User: A phenylalanine in a loop near the N-terminus stands out at this site on a bacterial DUF6036 domain-containing protein. How do swaps in a three-helix minibinder fare against that surface?
Target: MKQSTSTDFPTLWKVIDRLDQASILYMLTGSMALNVYGHARATNDMDIVVQISDQNVQKLFRLFEKDFYVSQEAIKEAVANESLFNIIDNETVFKVDLIVAKKDSFSKQQFDRRREIKIGNRTIFVISPEDLILSKLEWSQESLSEIQENDIKNIMRVLDKGLDKKYLETWASARGFKERLKKIYDAVGYQS
Starting binder: MSEEYEELAEELEEEIEELLEQLPPKTRFMIEFSMTLALEVQPDNVEVLRMFLEQVKEEIERQ

Structure prediction before any mutation:
């Protein structure tokens, strides 16, 4: 397999290296994580979950202010609301969505379950496939879009027996997604 | 069998690389990185490459 002949991909590495230097736990999620576990599809989004609190706001702003568009107020709001903020690399114009991790035990367990992927001399952390499924279910409280449902089905088909179904069922039940998970199981032919 | 599999993977990679040159740099970067991650984790490199070839072709049509 040929190594990529492109130069580096500086935006992602800038972000990850600075998060590591600041000892901020992170994991890649969203469409890029989908490509790791499911049927590949092109994506233009970089989504990273970060474990931060109010004490990190000024440090994050300083980490990125020289070469990214970043708003200190947006960081404050994201931390307070456990939501998201974005940064935009001034040179490449890539947008990165930084999603603030919730502080509960579920979020802590998701970080403990992160998958480590080595690319050359670098390490990148990615959300587990089970937690990617759970996050998609959570964000679509009433119903899944057809695309989101297909994403989940694809993860299930690709991983099949490699997917921790007990973990999925435990947390889907605890978080109120049991019936929606069951419908998807039926669609892919999983026994329930 | 493994020699044929490796040749097919190489052919797919070459085709993808040529087609990626038709896409804007930002889109090309995102696809290349996504493909690299999938190839590191998923068990079937030829299947991953076929999926990305299809996606690159669709993206070119959307241009």

Advisor: That is the target's Phe9, and the binder starts with its second helix laid across the site. Every structure and binding effect here is computed, not measured. Each step is compared with the reference, the best design so far.

User: Take p.Met30Tyr + p.Ser34Asp + p.Val41Ile first. What do the old residues touch?

Advisor: Met30 lies against the target's Met32 and Thr43 through Met46, Ser34 hydrogen-bonds to target Asn35, and Val41 meets target Val36, Tyr37 and Ile117. Predicted binding is weaker, and the variant cannot be placed reliably. Added bulk or a buried charge may be responsible, but no swap is isolated.

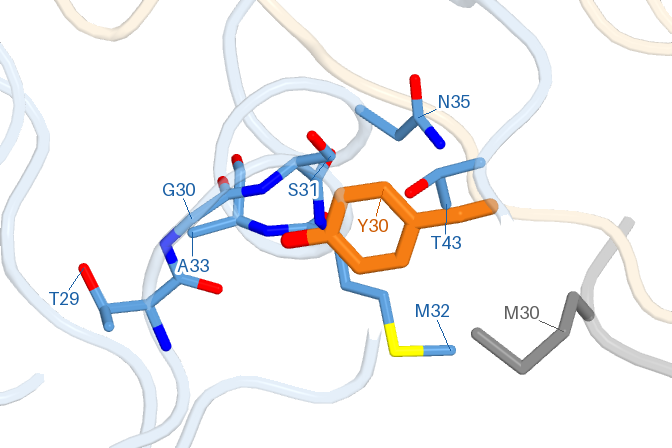
Here p.Met30Tyr is overlaid on the earlier pose near target Met32, Asn35 and Thr43, with the old side chain gray, the new orange and target residues blue. Dashes in these pictures mark polar contacts in a single prediction; some don't hold up in repeat predictions, and the text doesn't count them.

User: What about p.Arg28Glu + p.Phe33Tyr?

Advisor: Arg28 has no lasting contact, while Phe33 sits among the target's Leu12, Trp13, Met32, Ile119 and Ile124. The pair is expected to hurt, and no dependable pose emerges. A hydroxyl may suit that greasy pocket poorly, though the charge reversal could also matter.

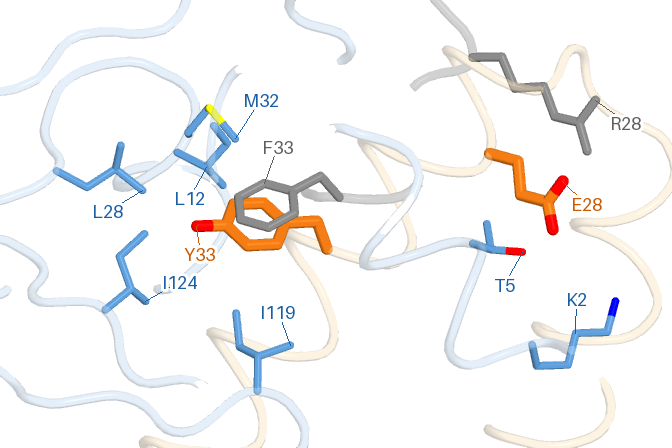
The swaps p.Arg28Glu + p.Phe33Tyr appear with target Leu12, Met32 and Ile119.

User: And p.Ile31Leu + p.Gln42Phe + p.Met51Leu?

Advisor: Ile31 touches target Ala42, the loop residue Gln42 hydrogen-bonds to the backbone of target Val36, and Met51 rests on target His39. Predicted binding is essentially unchanged, so the reference stays. Leu31 keeps its contact, Phe42 trades the bond for target Tyr37, Val158 and Leu159, and Leu51 only grazes the surface. Gains and losses may cancel.

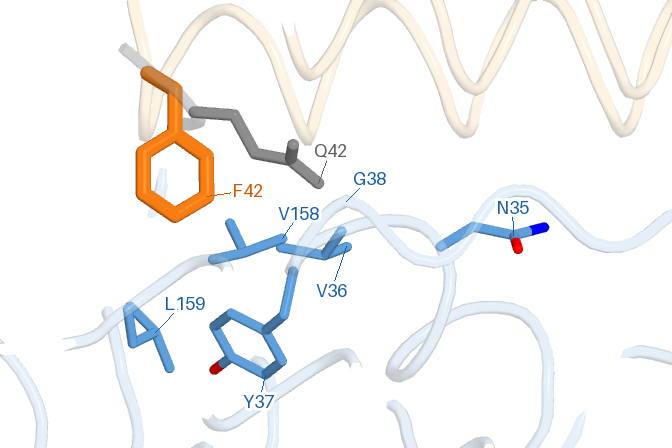
The p.Gln42Phe swap is shown beside target Val36, Tyr37, Val158 and Leu159.

User: What does p.Phe33His do alone?

Advisor: It replaces the ring lying by target Leu12, Trp13 and Met32, and is predicted to weaken binding. The pose becomes uncertain. As with tyrosine, a polar ring probably suits these nonpolar neighbors badly.

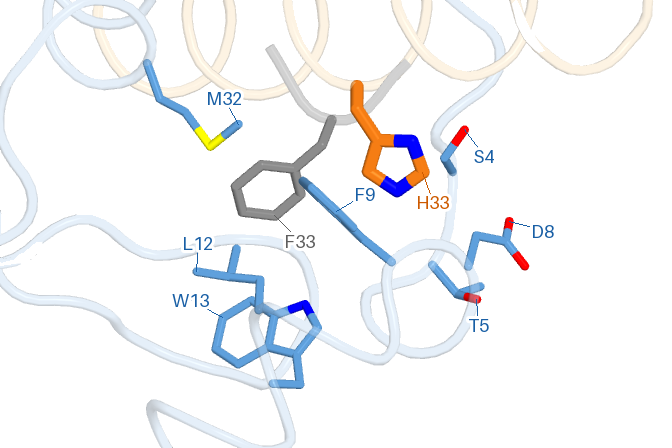
The p.Phe33His swap appears with target Phe9, Leu12, Trp13 and Met32.

User: And p.Phe33Val, in the same pocket?

Advisor: This is predicted to strengthen binding, and it becomes the reference. Val33 touches only target Leu12 and Met32, so extra contact is not the explanation. A small nonpolar side chain may let the helix settle more comfortably than a ring does.

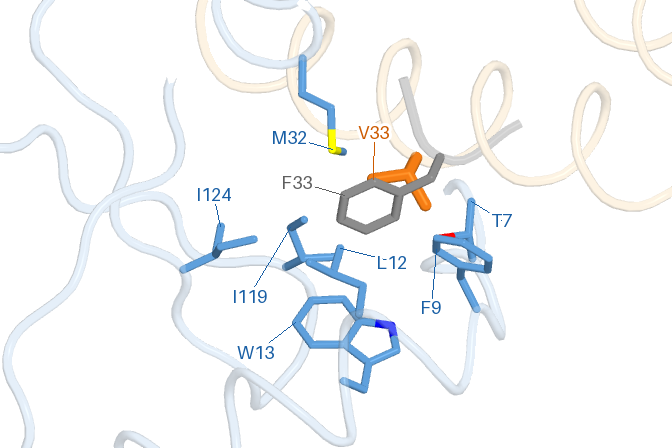
The p.Phe33Val swap is drawn among target Leu12, Trp13, Met32 and Ile119.

User: How does p.Ala9Glu + p.Leu37Ile + p.Glu59Asp fare?

Advisor: Ala9 is off the interface, Leu37 meets target Val36, Ile117 and Ile119, and Glu59 brushes target Ala42. Together they are predicted to diminish binding. Ile37 loses Ile119 while the other two keep their roles, so leucine's shape may fit better, though that is not tested alone.

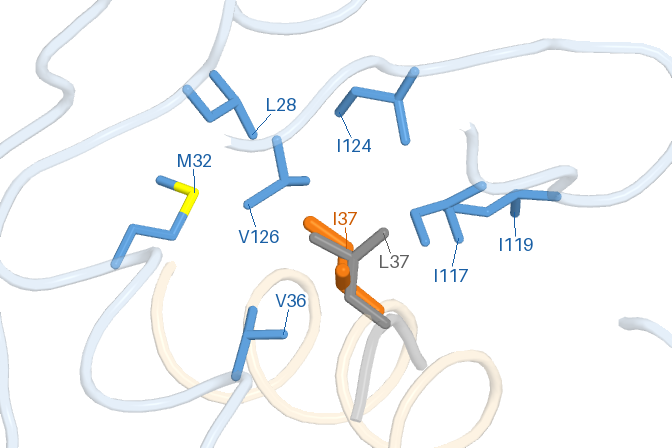
The p.Leu37Ile swap is shown with target Val36, Ile117 and Ile119.

User: What happens with p.Phe29Glu?

Advisor: Phe29 now touches just the target's Phe9. The swap is expected to help and is carried forward. Glu29 lies along target Phe9, Pro10, Thr11 and Phe94, and hydrogen-bonds to the backbone of Thr11 and Leu12. Exposed backbone amides there probably welcome a carboxylate.

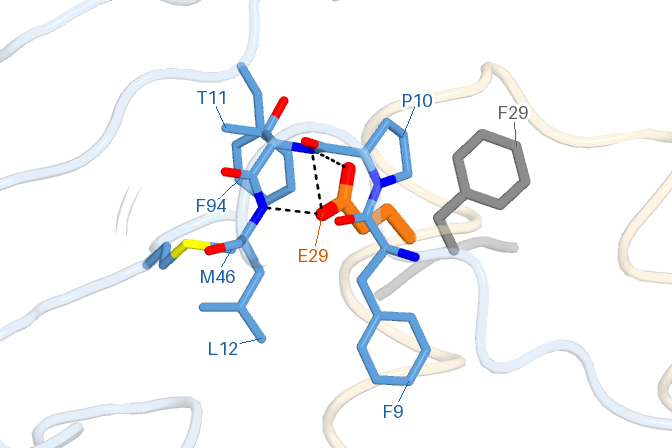
The p.Phe29Glu swap appears beside target Phe9, Pro10, Thr11 and Leu12.

User: And p.Glu14Ala + p.Glu40Pro?

Advisor: Glu14 has no steady partner, and Glu40 leans on target Ile117. Predicted binding is much weaker. Pro40 only skims target Lys118 and Ile119. Proline lacks the amide hydrogen a helix needs, making it the likelier culprit.

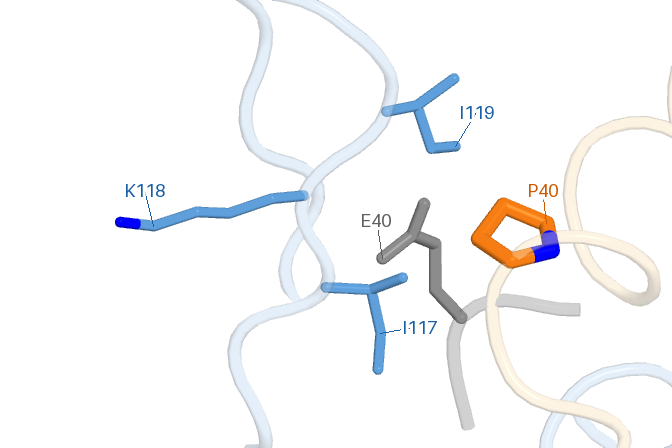
The p.Glu40Pro swap is drawn with target Ile117, Lys118 and Ile119.

User: What about p.Glu13Phe, in the first helix?

Advisor: Glu13 holds no steady contact in the reference. Replacing it is expected to hurt. Phe13 reaches target Ser4 and Thr5, while binder Met51 loses target His39. Those small polar residues probably offer a ring little reward.

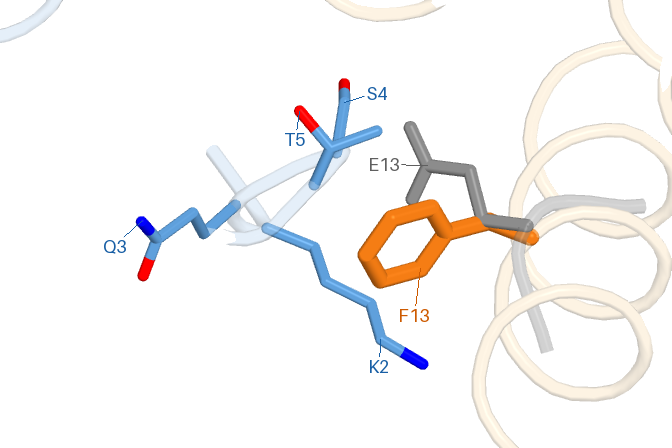
The p.Glu13Phe swap is shown near target Lys2, Gln3, Ser4 and Thr5.

User: And p.Leu37Met + p.Val41Pro?

Advisor: Leu37 nestles among target Val36, Ile117, Ile119 and Ile124, and Val41 covers target Val36, Tyr37 and Ile117. The pair is predicted to weaken binding sharply. Met37 shifts toward target Leu28 and Met32, and Pro41 makes no lasting contact. An uncovered hydrophobic patch and a distorted helix end could both contribute.

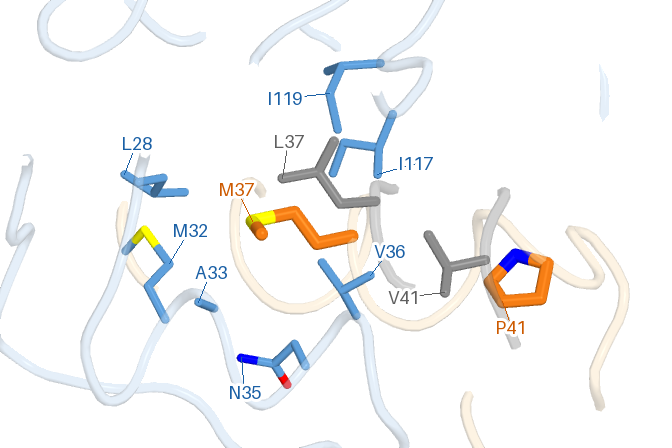
The swaps p.Leu37Met + p.Val41Pro appear with target Leu28, Met32, Val36 and Ile117.

User: What comes of p.Glu29Trp + p.Arg50Lys + p.Gln55Glu?

Advisor: Glu29 bonds to the backbone of target Thr11 and Leu12, Arg50 has no steady contact, and Gln55 touches target Ala40 and bonds to the backbone of Arg41. The set is predicted to boost binding and becomes the reference. Trp29 lies against target Phe9, Pro10 and Thr92 and bonds to the backbone of Asp8. Glu55 runs along target Ala40 to Ala42, bonding to the latter's backbone, while Lys50 stays clear. Credit cannot be divided, but both glutamate and tryptophan at 29 bond to backbone, which phenylalanine's side chain cannot.

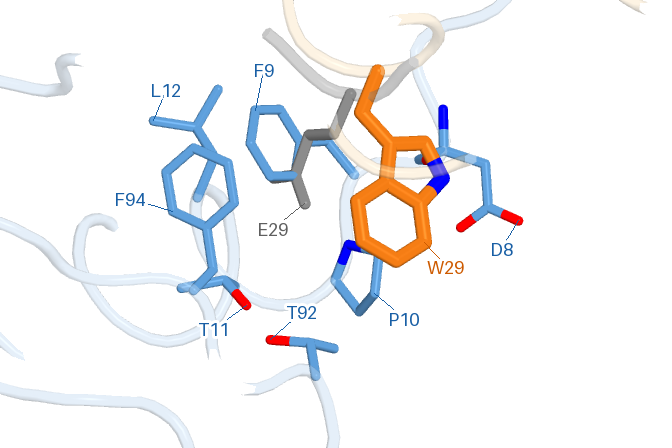
The p.Glu29Trp swap is drawn beside target Asp8, Phe9, Pro10 and Thr92.

User: Does p.Glu32His matter?

Advisor: Glu32 touches target Ser6. Predicted binding is about the same, and the swap is not kept. His32 meets target Thr7 instead, apparently exchanging one peripheral contact for another.

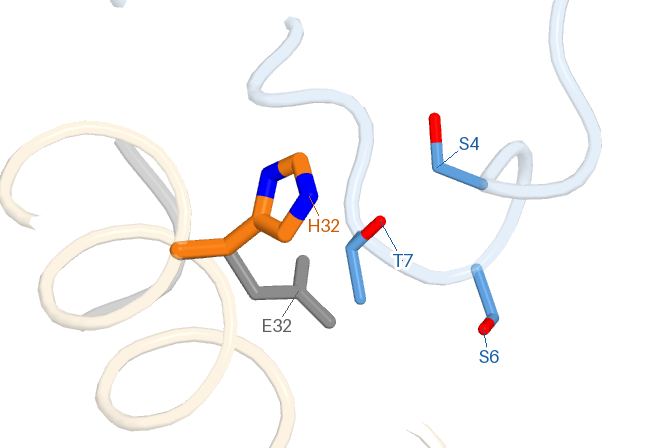
The p.Glu32His swap appears with target Ser4, Ser6 and Thr7.

User: And p.Leu37Gly + p.Glu55Asp?

Advisor: Leu37 fills the patch around target Val36 and Ile117, and Glu55 grips the target's Ala40 to Ala42 loop. Binding is predicted to be weaker. Gly37 hardly reaches the patch, and Asp55 loses the backbone bond and just brushes Ala40. Both are probably too short, and glycine may also loosen the helix.

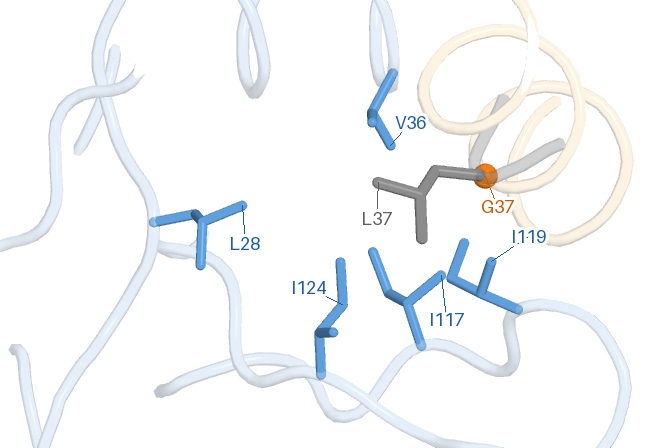
The p.Leu37Gly swap is shown with target Val36, Ile117, Ile119 and Ile124.

User: What about p.Lys26Gln + p.Thr36Lys + p.Phe52Ser?

Advisor: Lys26 bonds to the backbone of target Val93 and lies against Phe94, Thr36 touches target Thr5 and Ile119, and Phe52 covers target Ala40. The combination is expected to hurt. Gln26 bonds to the backbone of target Thr92 instead, Lys36 keeps only Ile119, and Ser52 scarcely meets Ala40. Several small losses may add up.

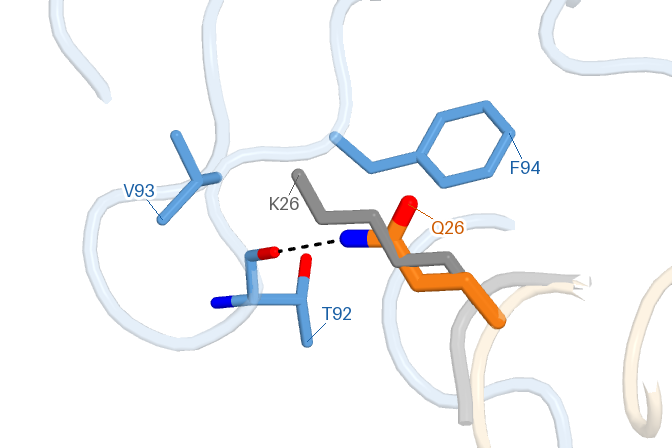
The p.Lys26Gln swap is drawn beside target Thr92, Val93 and Phe94.

User: And p.Met30Phe + p.Thr36Ser?

Advisor: Met30 touches target Phe9, Met32, Thr43, Asn44 and Phe94, and Thr36 meets target Thr5 and Ile119. Predicted binding holds level, so the reference stands. Phe30 keeps Phe9 and Met32 and adds target Ser31 and Ala42, while Ser36 retains Ile119. A ring seems tolerable at 30, so bulk alone may not explain the earlier result with tyrosine.

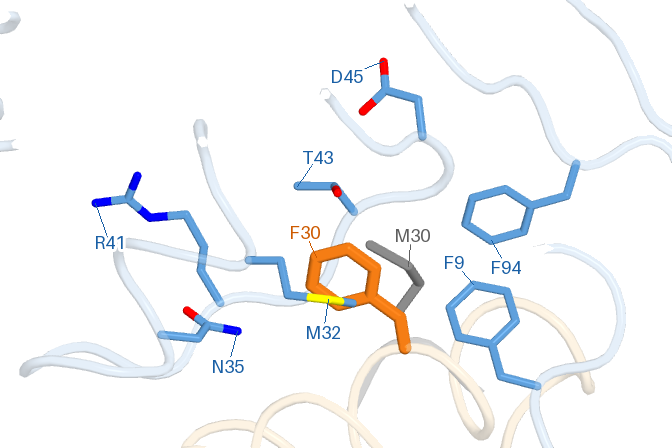
The p.Met30Phe swap appears among target Phe9, Met32, Thr43 and Phe94.

User: How about p.Glu13Lys + p.Leu37Gln + p.Gln42Thr?

Advisor: Glu13 grazes target Lys2, Leu37 occupies its hydrophobic patch, and Gln42 bonds to the backbone of target Val36 and Gly38. This is predicted to diminish binding greatly, with no trustworthy pose. A polar amide among the target's isoleucines is a plausible cause, but the other swaps may share the blame.

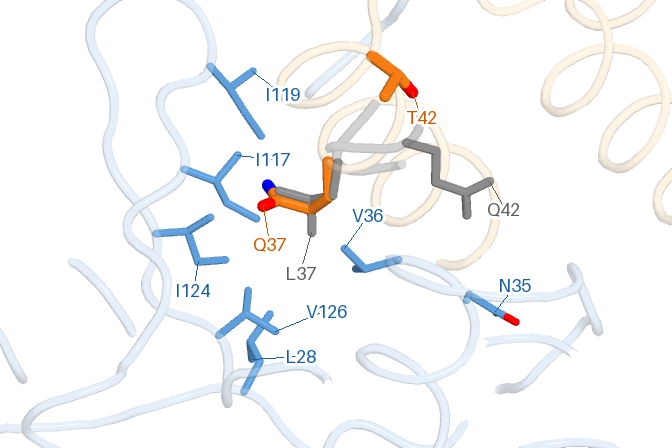
The swaps p.Leu37Gln + p.Gln42Thr are overlaid on the earlier pose near target Val36, Ile117 and Ile119.

User: And p.Ser34Thr + p.Met51Ser?

Advisor: Ser34 touches target Asn35, and Met51 lies on target Gly38 and His39. Predicted binding is stronger, making this the reference. Thr34 contacts target Met32 as well as Asn35, and Ser51 bonds to the backbone of target Ala40. The added methyl, the new bond or both may be responsible.

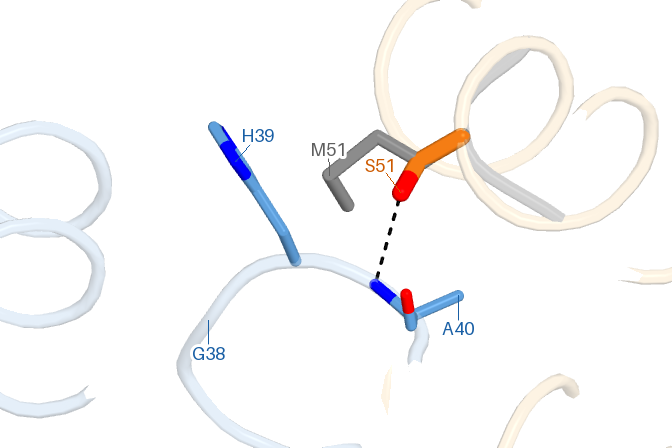
The p.Met51Ser swap is shown beside target Gly38, His39 and Ala40.

User: What does p.Glu40Trp do?

Advisor: Glu40 rests against target Ile117. The swap is expected to hurt badly. Trp40 keeps Ile117 and adds target Lys118, but binder Lys26, Met30 and Gln42 each lose an interaction. The large ring may shift the binder, or the negative charge near Lys118 may be missed.

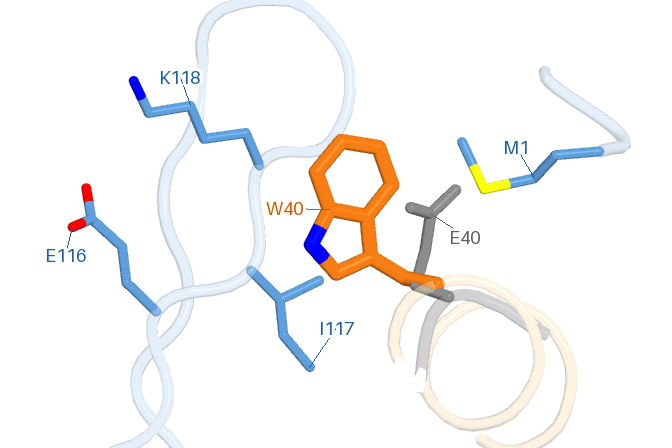
The p.Glu40Trp swap appears with target Glu116, Ile117 and Lys118.

User: Which design comes out best overall?

Advisor: The one carrying p.Phe29Trp + p.Phe33Val + p.Ser34Thr + p.Arg50Lys + p.Met51Ser + p.Gln55Glu. Its predicted binding is far stronger than the starting design's, and its modelled interface is confident.
Final binder: MSEEYEELAEELEEEIEELLEQLPPKTRWMIEVTMTLALEVQPDNVEVLKSFLEEVKEEIERQ

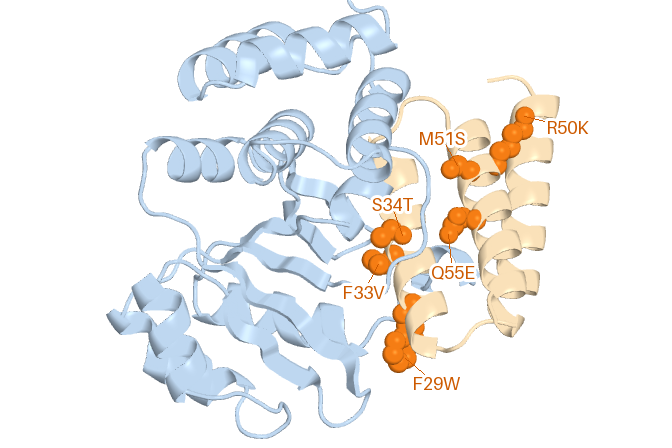
The final complex shows the target in pale blue and the binder in pale orange, with side chains that differ from the start as orange spheres.

User: So what does this target want from a binder?

Advisor: The predictions favor a nonpolar stripe along the binder's second helix: small valine at 33 by target Leu12, methionine or phenylalanine at 30 by target Phe9 and Met32, and leucine at 37 and valine at 41 over target Val36 and Ile117. Threonine at 34 fits beside target Met32 and Asn35.

Around that stripe, they favor side chains that hydrogen-bond to the target's backbone: tryptophan or glutamate at 29 near Phe9, lysine at 26 by Val93, and serine at 51 and glutamate at 55 along Ala40 to Ala42. Glutamine at 42 bonds similarly but seems replaceable. Many of these preferences rest on grouped swaps and remain tentative.

They disfavor polar rings at 33, a ring at 13, tryptophan at 40, proline at 40 or 41, and, less certainly, replacing Leu37 or shortening Glu55.